# Binder mutations against a Streptomyces serine/threonine-protein kinase

The target was a serine/threonine-protein kinase from Streptomyces.

Target sequence: MLIADRYQLNHPVGRGAIGEIWHATDQVLNQPVAVKLLQPGQTDQVAATDAERFRLEAQTAARLNHPNLVGVYDFGSHDDRLYLVMELVDGRPLAQERARQSVLPPDEAAGIAAQMAAGLAAAHRHQVIHRDIKPGNVMRTTDGTVKITDFGIAASPMTPPAP

Starting binder sequence: MTLEELLELMLELGRKIQKPKKKKKPKWAKTLNKIFNEIQKTFRKLMKLYRKMRKSNGKKKEEIRKEIEERQEIIEDELDALSFIKQYLKKRV

This is the structural model for those sequences.
Amino acid sequence: MLIADRYQLNHPVGRGAIGEIWHATDQVLNQPVAVKLLQPGQTDQVAATDAERFRLEAQTAARLNHPNLVGVYDFGSHDDRLYLVMELVDGRPLAQERARQSVLPPDEAAGIAAQMAAGLAAAHRHQVIHRDIKPGNVMRTTDGTVKITDFGIAASPMTPPAP
Amino acid sequence: MTLEELLELMLELGRKIQKPKKKKKPKWAKTLNKIFNEIQKTFRKLMKLYRKMRKSNGKKKEEIRKEIEERQEIIEDELDALSFIKQYLKKRV
């Protein structure tokens, strides 16, 4: 499946709460990327507002360049589906690592916390707030680098409804 | 969250980072305390903003209110990151 005449979807690599994530190829830059396809909103009004919010947040997040943040490259819509193009990380979410290892050594856990704090500080300096820090949104590469993902894109669908 | 809820969360995390009394803190505790100390600095700035807002009126008060909300969300991100890691800590090293 070819997204926006540019991103060739190769195979699924995961599924999030609001969509699916694909290993893809950026055919303009000839490099691998991750593409998140978001599900359409419930109503036309919500879908239009969500697209504008995602575009603005994606543009802001795309200015973030930090080793502890997953890069965001592009955002748009294709056939009424929102998509987000991001850095393809060679690693696993911390949720998956916890299932393999029940406990981490304290120095390793503190190192993860320090990297998360550094990434959050960088995002916050650009007024990008995550709002959903959890094990599934934090990845660790094979060389030990910690990267926060799904950063700064949740305006309406990921914001809890008002009570 | 309310200011009281934020303060309670900060105190709870501070207690959990501080293991049983030892003369020399482990490296991991020093690292987590350093992160927590930076959050405390941001919290003190937030408290100053609350006092400034009480002295302000009109549009200036509303501008300070929005800055307070933004800083609270920043602190919540940072505290959530610390809370997330606590489940991975060994009790004894």

All structures and effects on binding reported here were predicted by computation, and none was measured.

## Contacts along binder helices 2 and 3

The E73I/Q87L mutant was predicted to be a weaker binder than the starting design. In binder helix 3, Glu73 had lain against target Ile129 and formed a salt bridge with Arg131, while Gln87 had hydrogen-bonded to target Arg98. Neither new side chain could make those polar contacts, but the mutant could not be placed reliably, leaving the cause open.

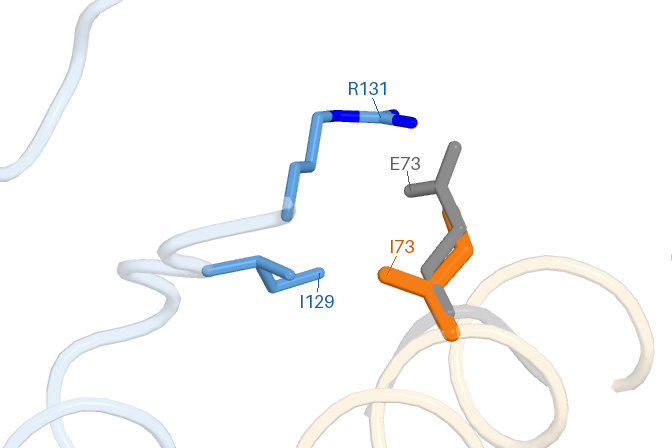
E73I near target Ile129 and Arg131, with the old side chain gray, the new one orange and target residues blue. In every panel, a dashed line is a polar contact in that particular model; the text counts only contacts that most of the models share.

Weaker binding was computed for W28F/D77Y, again with an uncertain placement. Binder Trp28, in helix 2, had rested on target Pro106 and Asp107. Binder Asp77, in helix 3, had hydrogen-bonded to target His124 and the backbone of His130 and Arg131. The smaller ring at 28 may have covered less surface, or tyrosine may have been too bulky at 77.

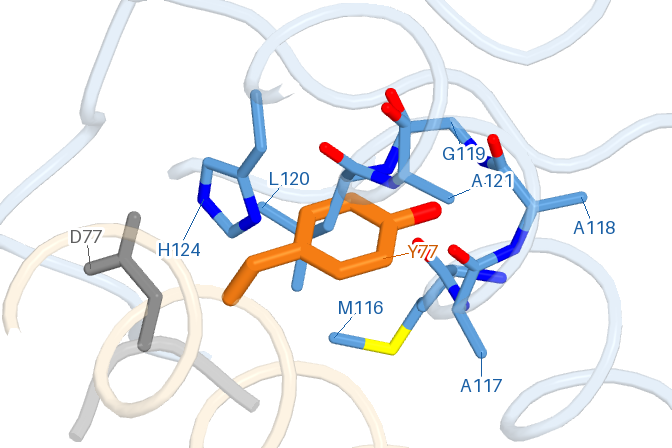
D77Y, with the mutant laid onto the earlier design's pose, shown with target Met116 through Ala121 and His124.

The I35T/K90R mutant also performed worse than the starting design in the predictions and had no dependable pose. Binder Ile35 had covered target Ala113, Ala114 and Ala117, whereas Lys90, in a binder loop, had made no consistent contact. A threonine hydroxyl plausibly suited the alanine patch poorly, although that mutation was not tested alone.

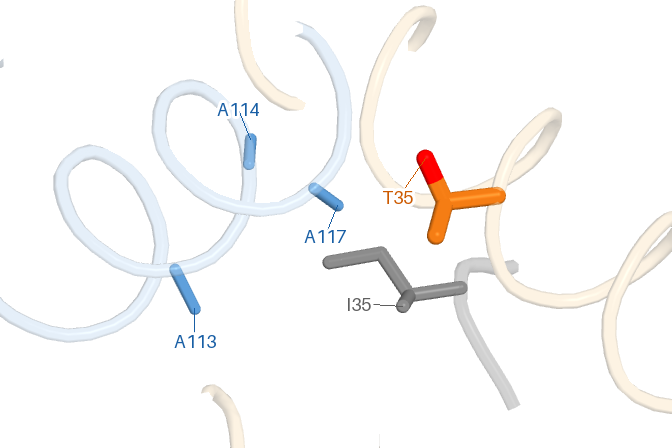
I35T beside target Ala113, Ala114 and Ala117.

## The middle of helix 3

A81V was predicted to strengthen binding and was carried forward. Binder Ala81 had touched target Met116, and valine kept that contact while also reaching Ala113. Its extra methyl groups probably filled space against this nonpolar target helix, outweighing the loss of contact between binder Ile35 and target Ala114.

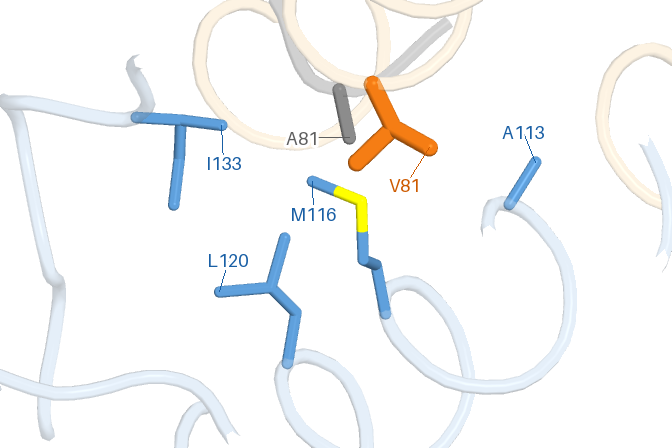
A81V with target Ala113, Met116, Leu120 and Ile133.

The K27R/F84I mutant was predicted to bind more avidly than the A81V design and became the best design so far. Binder residue 27 only grazed target Asp107 as either lysine or arginine. At 84, isoleucine gave up phenylalanine's contacts with target Leu94 and Met116, kept Lys134 and Pro135, and added Ile133, while binder Tyr88 took up contact with Leu94. This repacking was a plausible source of the gain, though neither mutation was isolated.

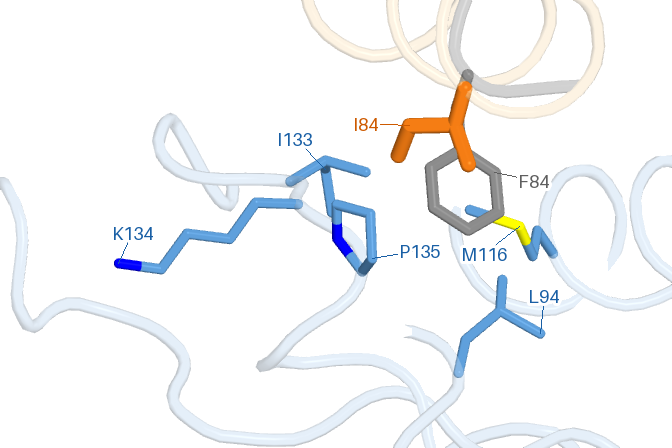
F84I among target Leu94, Met116, Ile133, Lys134 and Pro135.

## The flanks of the interface

Set against the best design so far, W28F/I35V was predicted to be a much weaker binder, and no reliable complex emerged. Both mutations shrank nonpolar side chains on binder helix 2, one facing target Pro106 and Asp107, the other Ala113 and Ala117. W28F had now appeared in two weakened mutants, which cast suspicion on the loss of the large indole ring.

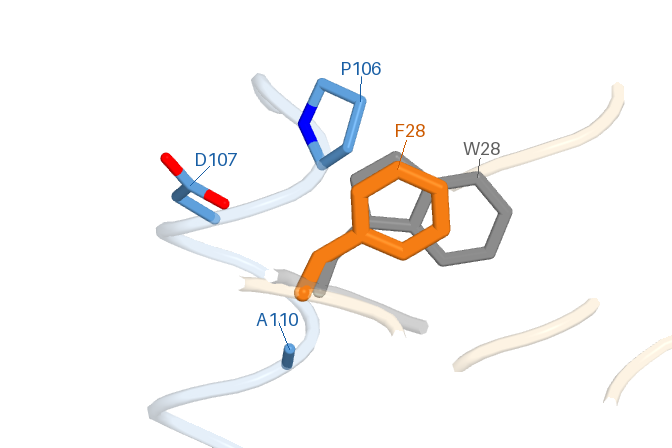
W28F beside target Pro106, Asp107 and Ala110.

Essentially unaltered binding was computed for Y88L, which was not adopted. Binder Tyr88, late in helix 3, had touched target Leu94 and hydrogen-bonded to its backbone. Leucine lost both interactions but still met target Arg98 and Leu104 and kept the main-chain hydrogen bond to Leu104. The ring and hydroxyl therefore seemed dispensable.

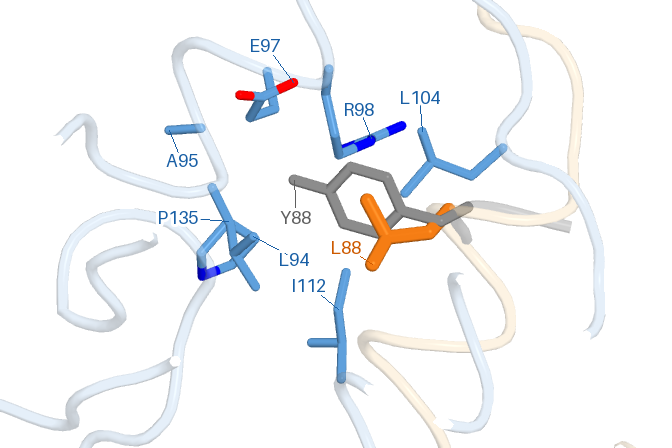
Y88L with surrounding target residues, including Leu94, Arg98 and Leu104.

In the predictions, E70F performed on par with the best design so far and was set aside. Binder Glu70, in helix 3, had only brushed target Ile129, whereas phenylalanine lay against Gln127, Ile129, Pro160 and Pro161. The contacts did not explain why this broader coverage brought no benefit.

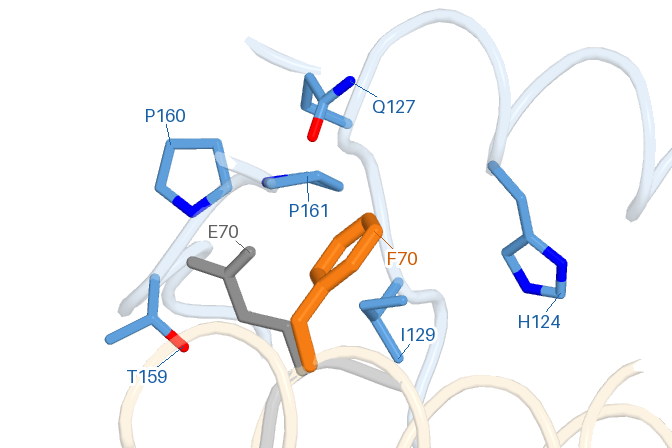
E70F near target Gln127, Ile129, Pro160 and Pro161.

D77Y/R92L was predicted to weaken binding sharply and left the binder's position unresolved. Arg92, in a binder loop, had sat against the like-charged target Arg98, so leucine might have relieved some repulsion. Tyrosine at 77, now present in a second weakened mutant, was the likelier liability, since its ring may not have fitted where aspartate nestled against target His124 and His130.

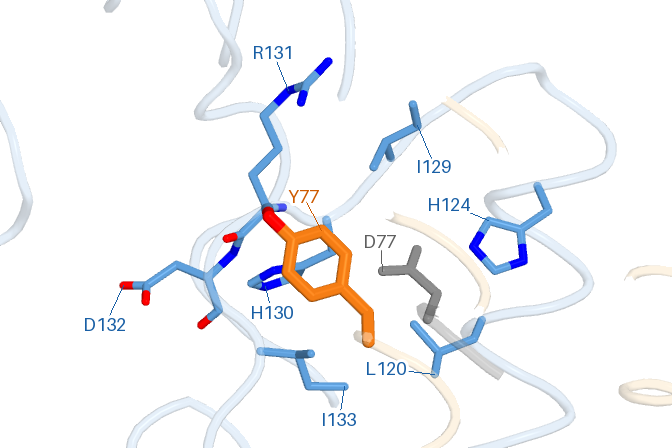
D77Y with target Leu120, His124 and Ile129 through Ile133.

## The face against the alanine-rich target helix

The W28L/I74V/I85L mutant was predicted to bind less avidly than the best design so far. Binder Leu28 touched target Ala110 instead of Pro106 and Asp107, and the backbone hydrogen bond to Asp107 disappeared. Val74 retained target His124 and Ile129, while Leu85 kept Ala109 and Ala113 but lost Ile112.

Nearby, binder Thr31 gained target Ala113 and Ala114, as binder Leu32 lost Ala110 and Ile35 lost Ala113. Binder Ile84 traded target Ile133 for Met116. The pattern suggested that helix 2 had shifted without its tryptophan, although the change at 85 could also have contributed.

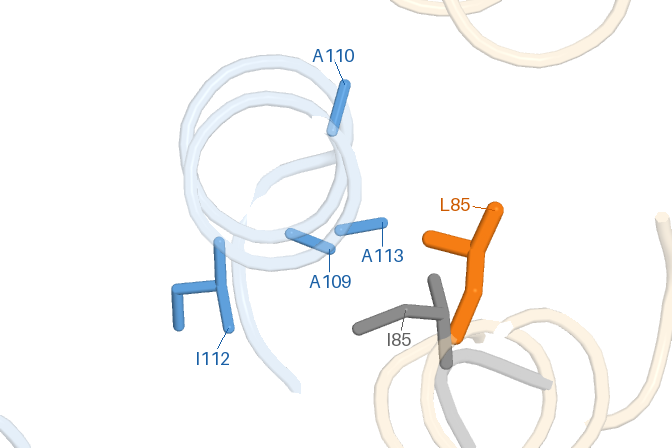
I85L against target Ala109, Ala110, Ile112 and Ala113.

The L89A mutant was a weaker predicted binder than the best design so far. Binder Leu89, at the end of helix 3, had rested on target Pro106 and Ala109, but alanine only skimmed Leu104 and Ala109. This single mutation indicated that the position needed a side chain long enough to reach the nonpolar patch.

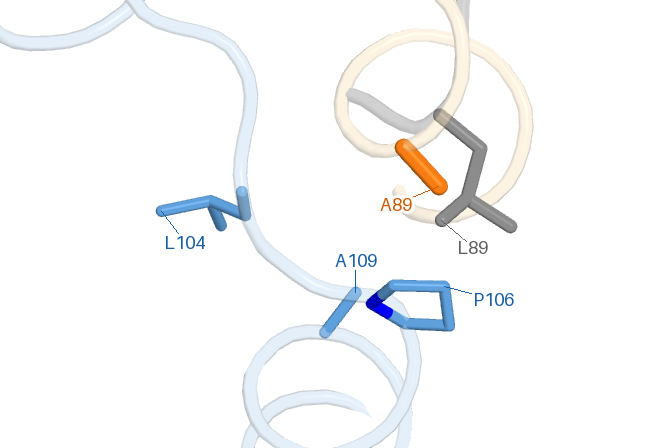
L89A near target Leu104, Pro106 and Ala109.

Little change in binding was computed for I35V/L89M, and it was not retained. Binder Met89 preserved the contacts with target Pro106 and Ala109, consistent with a need for nonpolar reach. Val35 covered target Ala113, Ala114 and Ala117, and binder Tyr88 picked up target Pro135. The apparent tolerance of valine at 35 pointed further to W28F as the problem in W28F/I35V.

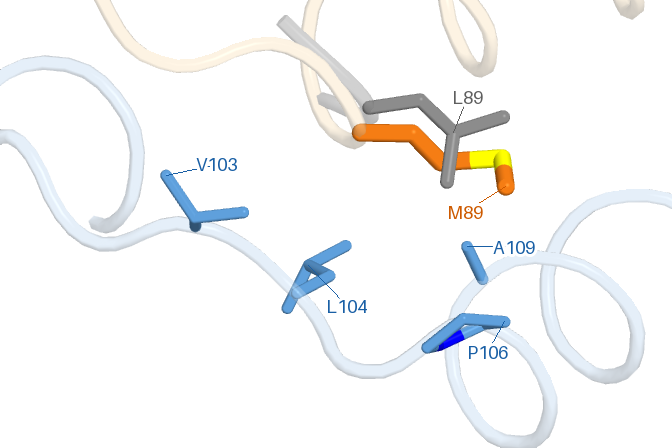
L89M with target Val103, Leu104, Pro106 and Ala109.

## The His124 region and the Asp107 and Arg98 edges of the target

The I74H/D77Q mutant performed far worse than the best design so far in the predictions, with no trustworthy pose. Histidine put a polar ring where binder Ile74 had lain against target His124 and Ile129. Glutamine was longer than binder Asp77 and may have crowded the adjoining target loop. Either change could have been responsible.

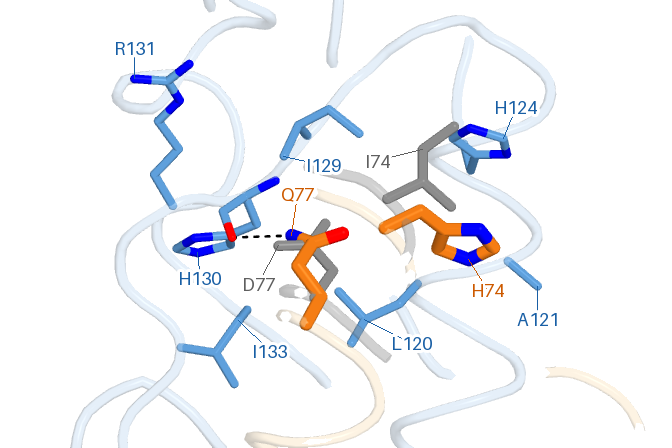
D77Q and I74H with target Leu120, Ala121, His124, Ile129, His130, Arg131 and Ile133.

E70F/I74V/Y88L was predicted to strengthen binding and became the best design so far. Binder Phe70 met target Gln127 and Ile129, and Val74 kept His124 and Ile129. Leu88 lost target Leu94 and Arg98 but reached Ile112, holding on to Leu104 and its main-chain hydrogen bond. Because E70F and Y88L had each been neutral alone, the gain may have come from I74V or from the combination, perhaps with valine leaving room for the ring one helical turn away.

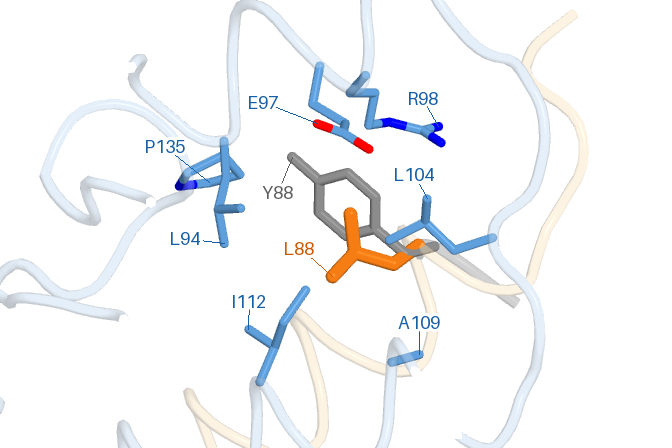
Y88L with target Leu94, Glu97, Arg98, Leu104, Ala109, Ile112 and Pro135.

The R27Y/W28D mutant was expected to bind far less avidly than the best design so far. Binder Tyr27 gained contact and a backbone hydrogen bond with target Asp107, but Asp28 had no lasting contact where tryptophan had covered Pro106 and Asp107. Binder Leu32 lost target Ala110 and Ile85 lost Ala109, although Thr31 gained Ala114 and Leu88 gained Ala109. As with the other replacements at 28, losing the indole probably loosened this edge, and a negative charge near Asp107 may have added to the cost.

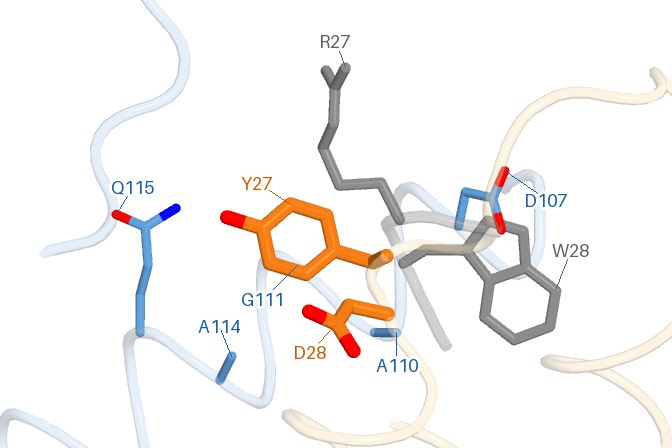
W28D and R27Y, with the old binder laid onto the new pose, near target Asp107, Ala110, Gly111, Ala114 and Gln115.

The E67D/D77S mutant was predicted to be roughly equivalent to the best design so far and was not kept. Binder residue 67 made no consistent contact in either form. Ser77 lost aspartate's hydrogen bonds and only brushed target Leu120, His124 and Ile129, while binder Val74 lost Ile129. The contacts did not account for this tolerance, but it suggested that bulk, more than missing hydrogen bonds, had troubled the tyrosine and glutamine mutants.

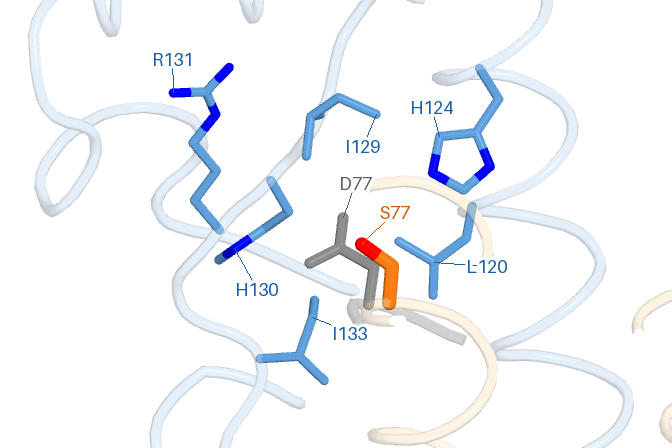
D77S with target Leu120, His124, Ile129, His130, Arg131 and Ile133.

Tighter binding was computed for E73G/Q87L, which became the best design so far. Binder Gly73 gave up the salt bridge to target Arg131 and scarcely touched that residue or Ile129. Leu87 stayed against target Arg98, presumably along its aliphatic stem, without glutamine's hydrogen bond. These contacts offered no clear reason for the gain. The contrast with E73I/Q87L could have reflected an awkward isoleucine at 73 or the mutations accumulated since, and neither polar contact appeared essential.

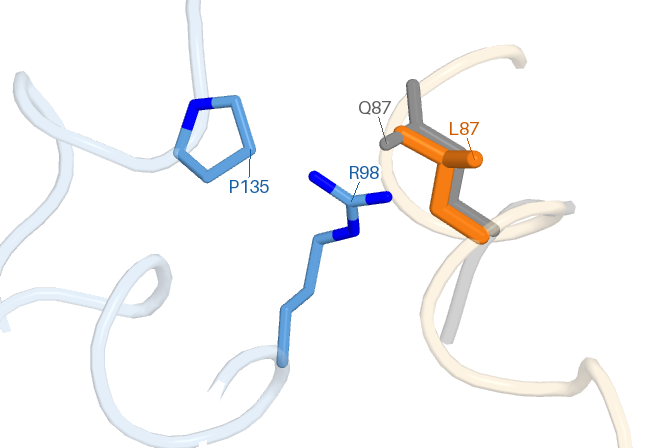
Q87L beside target Arg98 and Pro135.

In the predictions, T31V performed about as well as the best design so far and was not adopted. Binder Thr31, in helix 2, had touched target Ala110, and the similarly shaped valine also reached Ala114. Exchanging the hydroxyl for a methyl group seemed to matter little here.

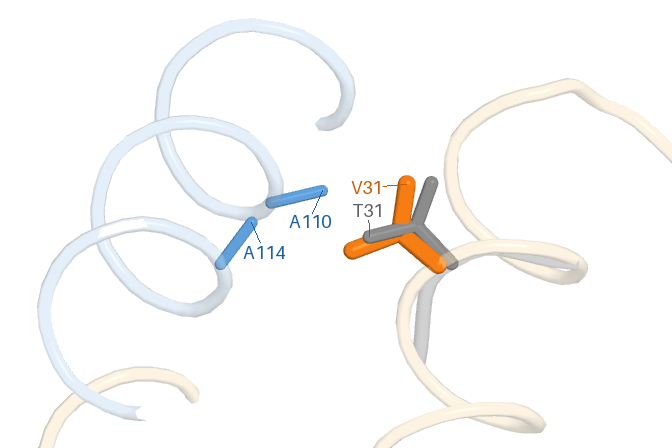
T31V against target Ala110 and Ala114.

## The complete interface

The best design overall carried K27R/E70F/E73G/I74V/A81V/F84I/Q87L/Y88L. It was predicted to bind far better than the starting design, and its interface was modelled with confidence.

Final binder sequence: MTLEELLELMLELGRKIQKPKKKKKPRWAKTLNKIFNEIQKTFRKLMKLYRKMRKSNGKKKEEIRKEIEFRQGVIEDELDVLSIIKLLLKKRV

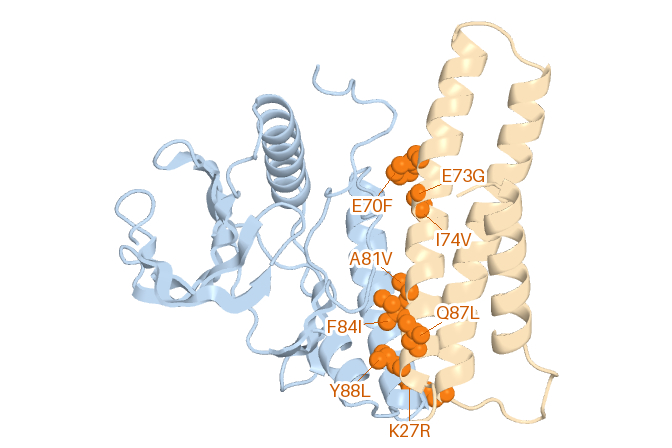
The whole final complex, with the target pale blue, the binder pale orange and side chains that differ from the start as orange spheres.

The predictions favored a largely nonpolar binder face over the target helix running from Pro106 to His124. Binder Val81 against target Ala113 and Met116 gave the only gain traced to one mutation. Beside it, binder Ile84 covered target Met116 and Ile133 through Pro135, and Ile85 covered Ala109, Ile112 and Ala113. At target Pro106, the predictions favored tryptophan at binder position 28 and a long nonpolar side chain, leucine or methionine, at 89. Isoleucine or valine suited binder position 35, and threonine or valine suited 31.

Near target His124 and Ile129, the favored arrangement was binder Phe70 with Val74, plus a small polar residue, aspartate or serine, at 77. Glycine at 73 and leucines at 87 and 88 were favored only in combinations, with the leucines meeting target Arg98 and Leu104, respectively.

The predictions argued against alanine at binder position 89 and, on evidence from combined mutations, against smaller residues at 28 and larger ones at 77. Threonine at 35, isoleucine at 73, histidine at 74 and leucine at 85 were also suspect, though none was tested alone. Overall, predicted binding seemed to depend more on well-fitting side chains than on preserving any particular side-chain hydrogen bond or salt bridge.